The target is a DUF4248 domain-containing protein from Porphyromonas.

Target sequence: MLSTSDLRLLEEIKSWEPLKGDLSGIVPVKQVALQYYPDYHPQSASRALRMSIKSYPLLSHALSLVGWTSPKRNFTPRQTAVLAHYLGTP

Starting binder: SEAERRAEARRRFRRLIRKTAIQGVTSASFREMAEEARQSPFFLEAMREMVERNRDFPEAADDPIFRMLAEILRLLQ

Co-folded model of the target and the binder:
């Protein structure tokens, strides 16, 4: 069951802009991670992004509302919009 | 231009958010974030906006990044 604050957050997410360009559409976590952490080795970038999500409850909660969980290897456009809202665009 | 300076400050703020998310909130990350907010009005603007946008969500109460930002704003008053 979704709380009143969860329903409000879901409504706000609808207006958030997804990532653009090479990161538009359905996009691998590793590809997004390399843009956020360009100096990291690819495996390390993915780990860094996953750690950033885990250590940031506002971000991880919003992502879970739009269907992303830690085993997933791709982001949808709604999910990249959530990333952009909390972490900024790379 | 002013728009470019605002955009640059917002990018710096988000970069420090990402760095803090990886490293955790430490005295060093707190100090770095606080100093940027003290020196740059547009950086401070970005910080205030993030705190205002998120304060009413229940997850904010235990979010270490939100708590750091809110504390910095309190100290800069």
């Amino acid at each position: 069951m979704l709380s009143t604050s969860d329903l409000r957050l879901l409504e706000e997410i609808k207006s958030w802009e997804p990532l653009k360009g090479d990161l538009s559409g359905i996009v691998p976590v590793k590809q997004v991670a390399l843009q956020y952490y360009p100096d990291y080795h690819p495996q390390s970038a993915s780990r860094a992004l996953r750690m950033s999500i885990k250590s940031y409850p506002l971000l991880s909660h919003a992502l879970s509302l739009v269907g992303w969980t830690s085993p997933k290897r791709n982001f949808t456009p709604r999910q990249t919009a959530v990333l952009a809202h909390y972490l900024g665009t790379p | 231009s002013e728009a470019e300076r605002r955009a640059e400050a917002r990018r710096r703020f988000r970069r420090l958010i990402r760095k803090t998310a990886i490293q955790g909130v430490t005295s060093a990350s707190f100090r770095e974030m606080a100093e940027e907010a003290r020196q740059s009005p547009f950086f401070l603007e970005a910080m205030r906006e993030m705190v205002e946008r998120n304060r009413d969500f229940p997850e904010a109460a235990d979010d270490p990044i939100f708590r750091m930002l809110a504390e910095i704003l309190r100290l800069l008053q």

Every structure and effect described here is predicted, and none comes from measurement.

Problem 1. Binder Phe57, in a loop, rests against target Arg8 and Leu9. What does p.Phe57Lys do?

Solution. Predicted binding is improved, and the mutation is kept. Lysine touches target Leu9 and Leu58 and forms a salt bridge with Glu12, a charge pairing that likely explains the gain.

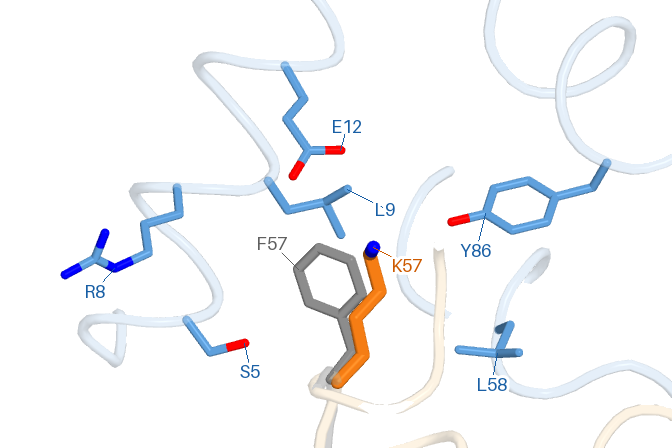
The p.Phe57Lys site, with the old side chain gray, the new one orange, and target residues including Leu9, Glu12 and Leu58 blue. Dashes in these pictures mark polar contacts in a single prediction; the text counts only contacts that most of the models share.

Problem 2. Ile65, in binder helix 5, contacts target Tyr56. How does p.Ile65Ala fare?

Solution. It scores far below the best design so far, with no reliable binding pose. Alanine is probably too small to cover the aromatic ring.

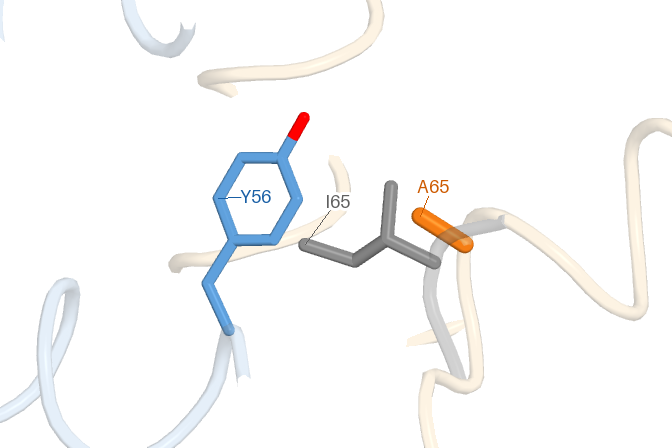
Mutation p.Ile65Ala beside target Tyr56.

Problem 3. Arg18, in binder helix 1, touches target Tyr36, Tyr37 and Leu87 and hydrogen-bonds to the Leu87 backbone, while binder Ile65 meets target Tyr56. What follows from p.Arg18Gln with p.Ile65Phe?

Solution. The pair is predicted to be very harmful, and the binder cannot be placed with confidence. Glutamine's shorter reach or phenylalanine's bulk could be responsible.

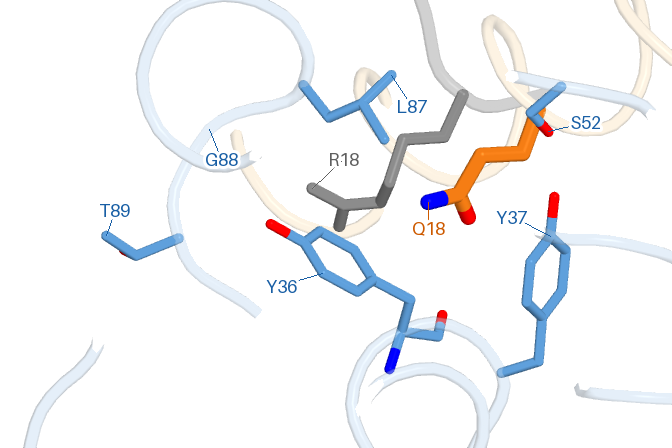
Mutation p.Arg18Gln near target Tyr36, Tyr37 and Leu87.

Problem 4. Arg53, in binder helix 3, touches target His85. The binder's loop residue Asp63 lies against target Tyr56, Pro57 and Leu58, hydrogen-bonding to the Leu58 backbone. What about p.Arg53Gln with p.Asp63Asn?

Solution. Together they are expected to hurt greatly, and no dependable pose emerges. Each removes a charge, but their effects cannot be separated.

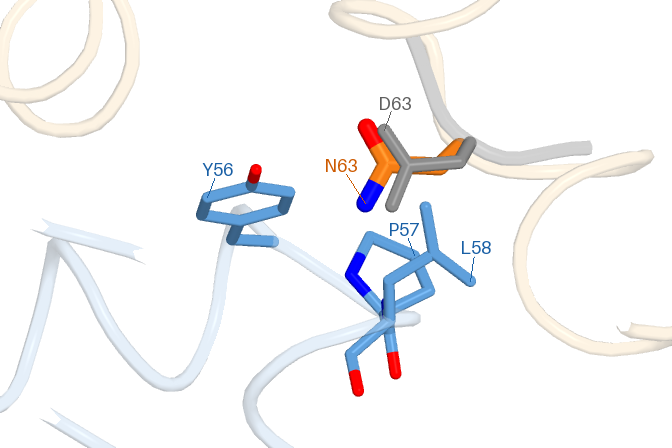
Mutation p.Asp63Asn, overlaid on the earlier pose, by target Tyr56, Pro57 and Leu58.

Problem 5. Glu59, in binder helix 4, touches target Leu58 and His61, hydrogen-bonds to His61 and sits near the similarly charged Asp6. What is the effect of p.Glu59Asp?

Solution. Predicted binding is sharply reduced. Aspartate touches target Pro57 and His61 but loses the hydrogen bond and the Leu58 contact. It seems to retain the charge without enough length to pack well.

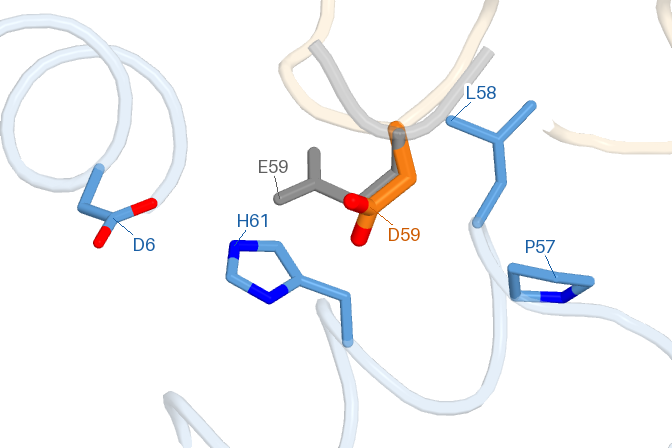
Mutation p.Glu59Asp with target Asp6, Pro57, Leu58 and His61.

Problem 6. Ala21, in binder helix 1, contacts target Ser52, and its backbone hydrogen-bonds to target Ser55. How does p.Ala21Asn compare?

Solution. It is predicted to destabilize the complex greatly. Asparagine touches target Ser52 and Tyr56 and bonds to the Ser52 backbone, but the Ser55 bond disappears, as does binder Arg14's bond to the target Tyr86 backbone. The larger side chain may displace the helix.

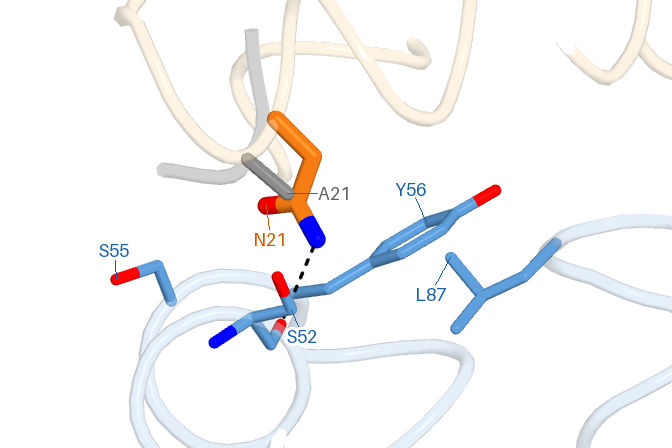
Mutation p.Ala21Asn among target Ser52, Ser55 and Tyr56.

Problem 7. Binder Glu59 hydrogen-bonds to target His61, and binder Asp63 to the target Leu58 backbone. What happens with p.Glu59Leu plus p.Asp63Gly?

Solution. This design scores far below the best so far, and its pose is uncertain. Losing aspartate's bond is a plausible cause, though neither mutation is tested alone.

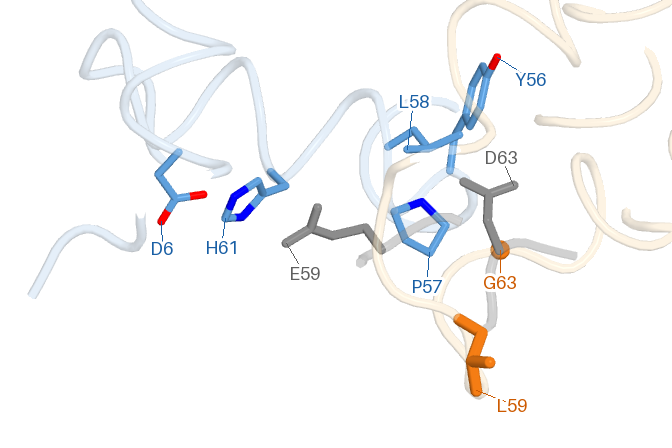
Mutations p.Glu59Leu and p.Asp63Gly, overlaid on the earlier pose, near target Leu58 and His61.

Problem 8. Binder Arg18 spans target Tyr36, Tyr37 and Leu87. What does p.Arg18Ile do?

Solution. It is predicted to be very harmful, leaving no trustworthy pose. Isoleucine is hydrophobic, but this site probably needs arginine's reach and its hydrogen bond to the target backbone.

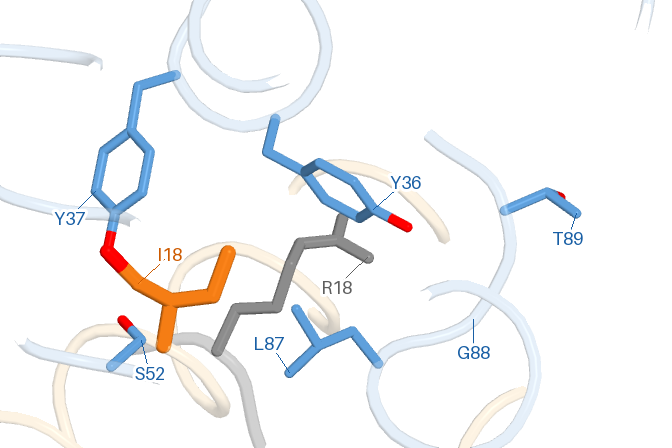
Mutation p.Arg18Ile facing target Tyr36, Tyr37 and Leu87.

Problem 9. Arg14, in binder helix 1, hydrogen-bonds to the backbone of target His85 and Tyr86 and touches Leu87 and Gly88. How does p.Arg14Thr fare?

Solution. It is predicted to be helpful and is carried forward. Threonine still touches target Leu87 and Gly88 but gives up the hydrogen bonds, so the contacts do not explain the gain.

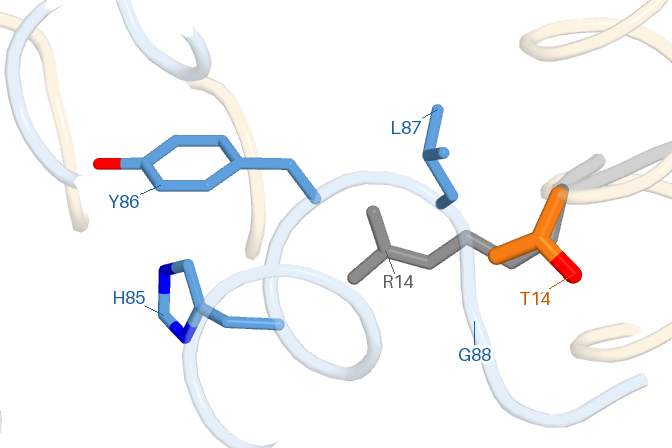
Mutation p.Arg14Thr alongside target His85 through Gly88.

Problem 10. Ile17, in binder helix 1, touches target Tyr56, and binder Lys57 pairs with target Glu12. What results from p.Ile17Val with p.Lys57Tyr?

Solution. Predicted binding is reduced. Valine keeps its contact, while tyrosine touches target Ser5 and Leu9 and replaces the Glu12 salt bridge with a hydrogen bond. Binder Met50 and Asn54 also lose their interactions with target Tyr86. These losses may be the cause, though valine could contribute.

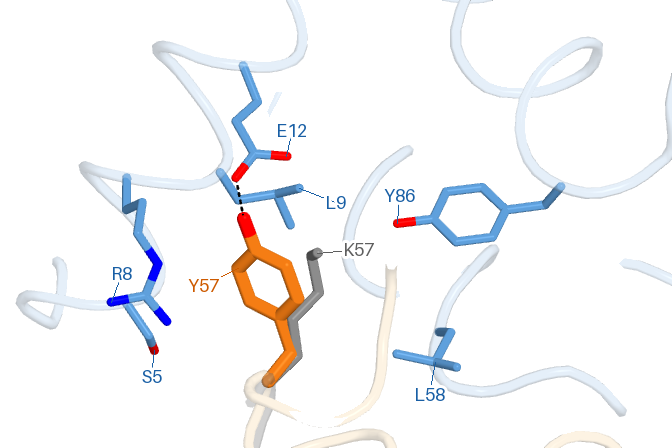
Mutation p.Lys57Tyr near target Ser5, Leu9 and Glu12.

Problem 11. Binder Arg18 bonds to the target Leu87 backbone, and Ala60, in binder helix 4, touches target Leu58. What about p.Arg18Asn with p.Ala60Lys?

Solution. The combination is expected to hurt badly and yields no convincing pose. That fits the other replacements of Arg18, although lysine might also crowd target Leu58.

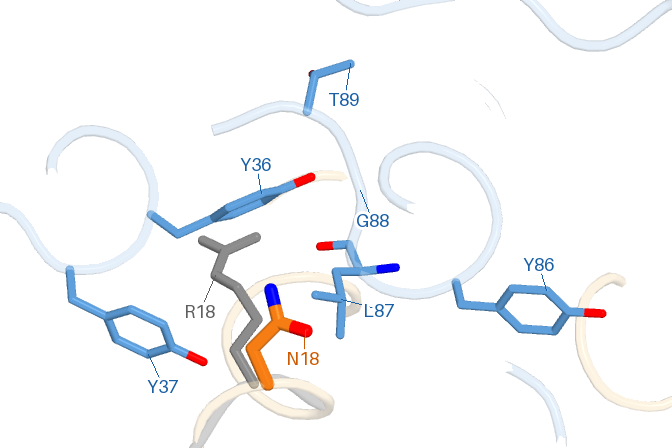
Mutation p.Arg18Asn, overlaid on the earlier pose, by target Tyr36, Tyr37 and Leu87.

Problem 12. Binder Glu59 lies against target Leu58 and His61. What is the effect of p.Glu59Gly?

Solution. It is predicted to be harmful. Glycine only grazes target Leu58, and binder Lys57 loses its contact there too. Reduced packing and a more flexible helix are likely reasons.

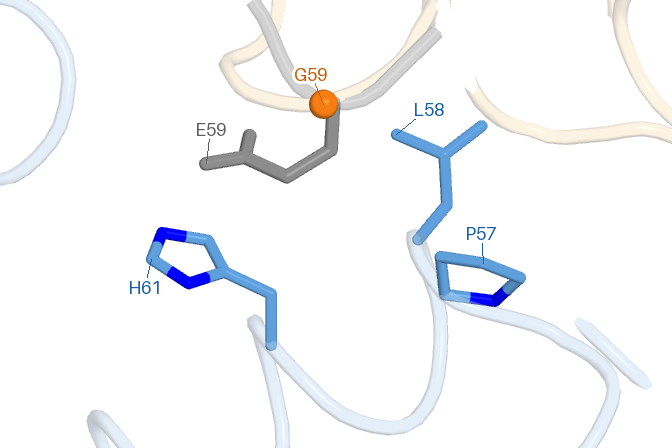
Mutation p.Glu59Gly with target Pro57, Leu58 and His61.

Problem 13. Binder Asp63 sits against target Tyr56, Pro57 and Leu58. How does p.Asp63Ile compare?

Solution. It scores far below the best design so far, with no reliable placement on the target. Isoleucine's branched, nonpolar side chain cannot bond to the target Leu58 backbone, which probably matters.

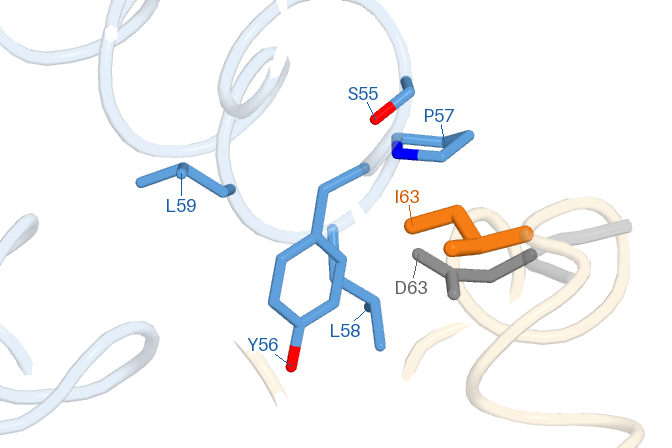
Mutation p.Asp63Ile, overlaid on the earlier pose, beside target Tyr56, Pro57 and Leu58.

Problem 14. In binder helix 1, Thr14 touches target Leu87 and Gly88, and Ile22 touches target Tyr37 and Ala48. What follows from p.Thr14His with p.Ile22Pro?

Solution. The pair is predicted to stabilize the complex, and both mutations are kept. Each new residue retains the same partners. The binder's Arg18 backbone gains a hydrogen bond to target Tyr37, binder Glu59 reaches target Pro57, and binder Ile17 leaves target Tyr56. The helix may settle differently, but neither mutation can be credited alone.

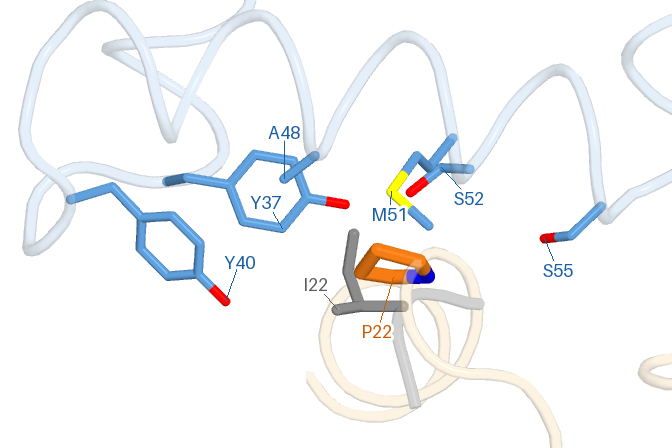
Mutation p.Ile22Pro near target Tyr37 and Ala48.

Problem 15. Binder Glu59 now touches target Pro57, Leu58 and His61. What does p.Glu59Val do?

Solution. It is predicted to be harmless, scoring about the same, and is not adopted. Valine keeps this packing without the His61 hydrogen bond. Packing may matter more than the bond, or relief of repulsion from target Asp6 may offset the loss.

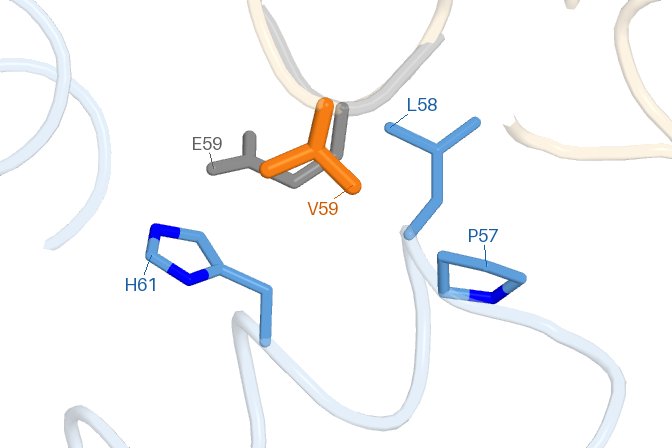
Mutation p.Glu59Val against target Pro57, Leu58 and His61.

Problem 16. Binder Asp63 hydrogen-bonds to the target Leu58 backbone. What happens with p.Asp63Phe?

Solution. Predicted binding is greatly reduced. Phenylalanine still touches target Tyr56, Pro57 and Leu58 but lacks the bond. Binder Lys57 loses its salt bridge, and binder Pro58 and Ala60 leave target Ser5 and Leu58, respectively. This suggests that aspartate anchors the neighboring stretch of binder.

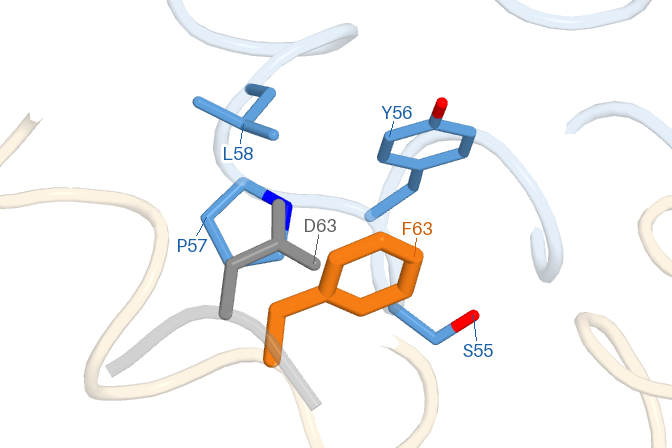
Mutation p.Asp63Phe with target Tyr56, Pro57 and Leu58.

Problem 17. Asp62, in binder helix 4, only brushes target Pro57. How does p.Asp62Gly fare?

Solution. Predicted binding is essentially unchanged, and aspartate stays. Glycine's contact is equally faint, so this side chain probably contributes little.

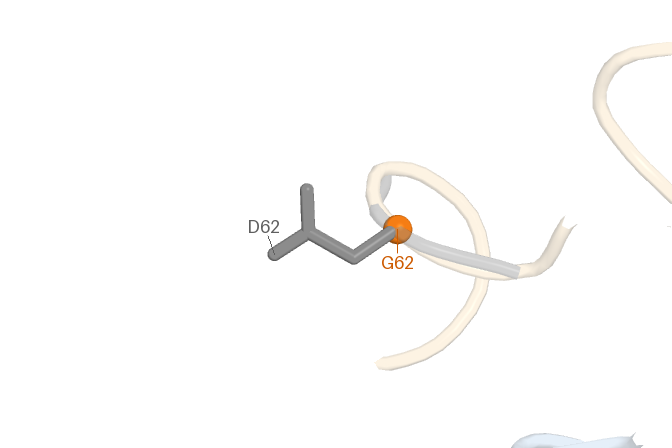
Mutation p.Asp62Gly, with no target residue close enough to draw.

Problem 18. Binder Ile65 rests on target Tyr56. What is the effect of p.Ile65Tyr?

Solution. It is expected to hurt. Tyrosine keeps that contact and adds a hydrogen bond to target Ser55, so contacts alone do not explain the decline. Its ring may fit less comfortably than isoleucine.

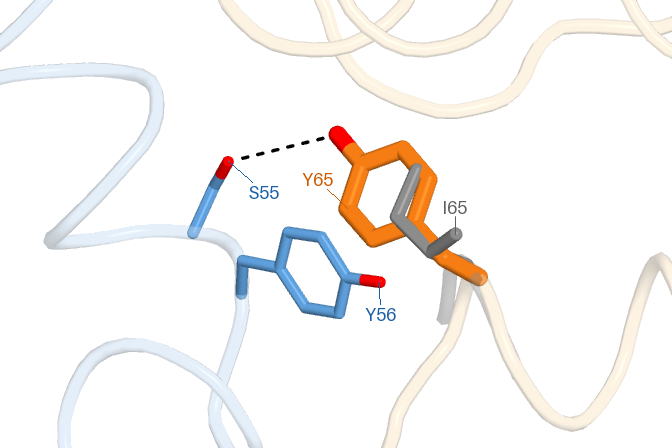
Mutation p.Ile65Tyr beside target Ser55 and Tyr56.

Problem 19. Binder Asp62 makes marginal contact with target Pro57. What about p.Asp62Ala?

Solution. It scores about level with the best design so far and is not kept. Alanine also skims target Pro57, and binder Ala60 loses its contact with target Leu58 at little apparent cost.

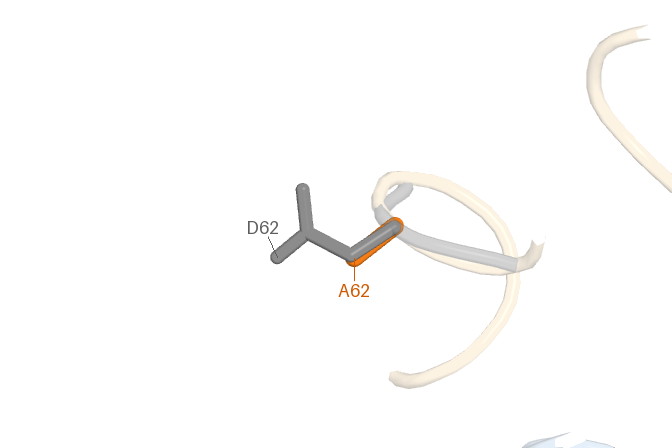
Mutation p.Asp62Ala, with no target residue near enough to show.

The overall best is the design from Problem 14, carrying p.Arg14His, p.Ile22Pro and p.Phe57Lys relative to the start. It scores far above the starting binder, and its interface is predicted with confidence.

Final binder: SEAERRAEARRRFHRLIRKTAPQGVTSASFREMAEEARQSPFFLEAMREMVERNRDKPEAADDPIFRMLAEILRLLQ

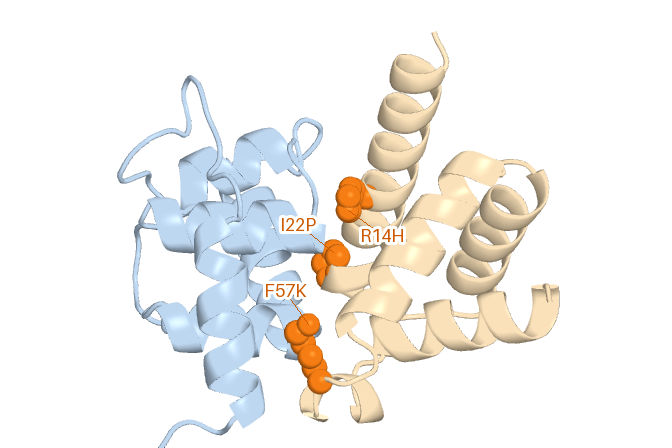
The final complex, with the target pale blue, the binder pale orange and side chains changed from the start as orange spheres.

The predictions favor a binder that grips target Tyr56, Pro57 and Leu58. Binder Asp63 supplies a hydrogen bond to the backbone there, and hydrophobic replacements do much worse. Binder position 65 prefers a medium-sized hydrophobic side chain, isoleucine over alanine or tyrosine. Position 59 accepts glutamate or valine, which both pack against target Leu58, but disfavors aspartate and glycine. At binder position 57, lysine complements target Glu12.

In binder helix 1, the predictions favor the long Arg18 reaching target Tyr36, Tyr37 and Leu87, the small Ala21 against target Ser52, and His14 together with Pro22. They argue against shortening Arg18 or enlarging Ala21 to asparagine. Binder position 14 does not need arginine's hydrogen bonds, and position 62, in helix 4, tolerates both small replacements tried.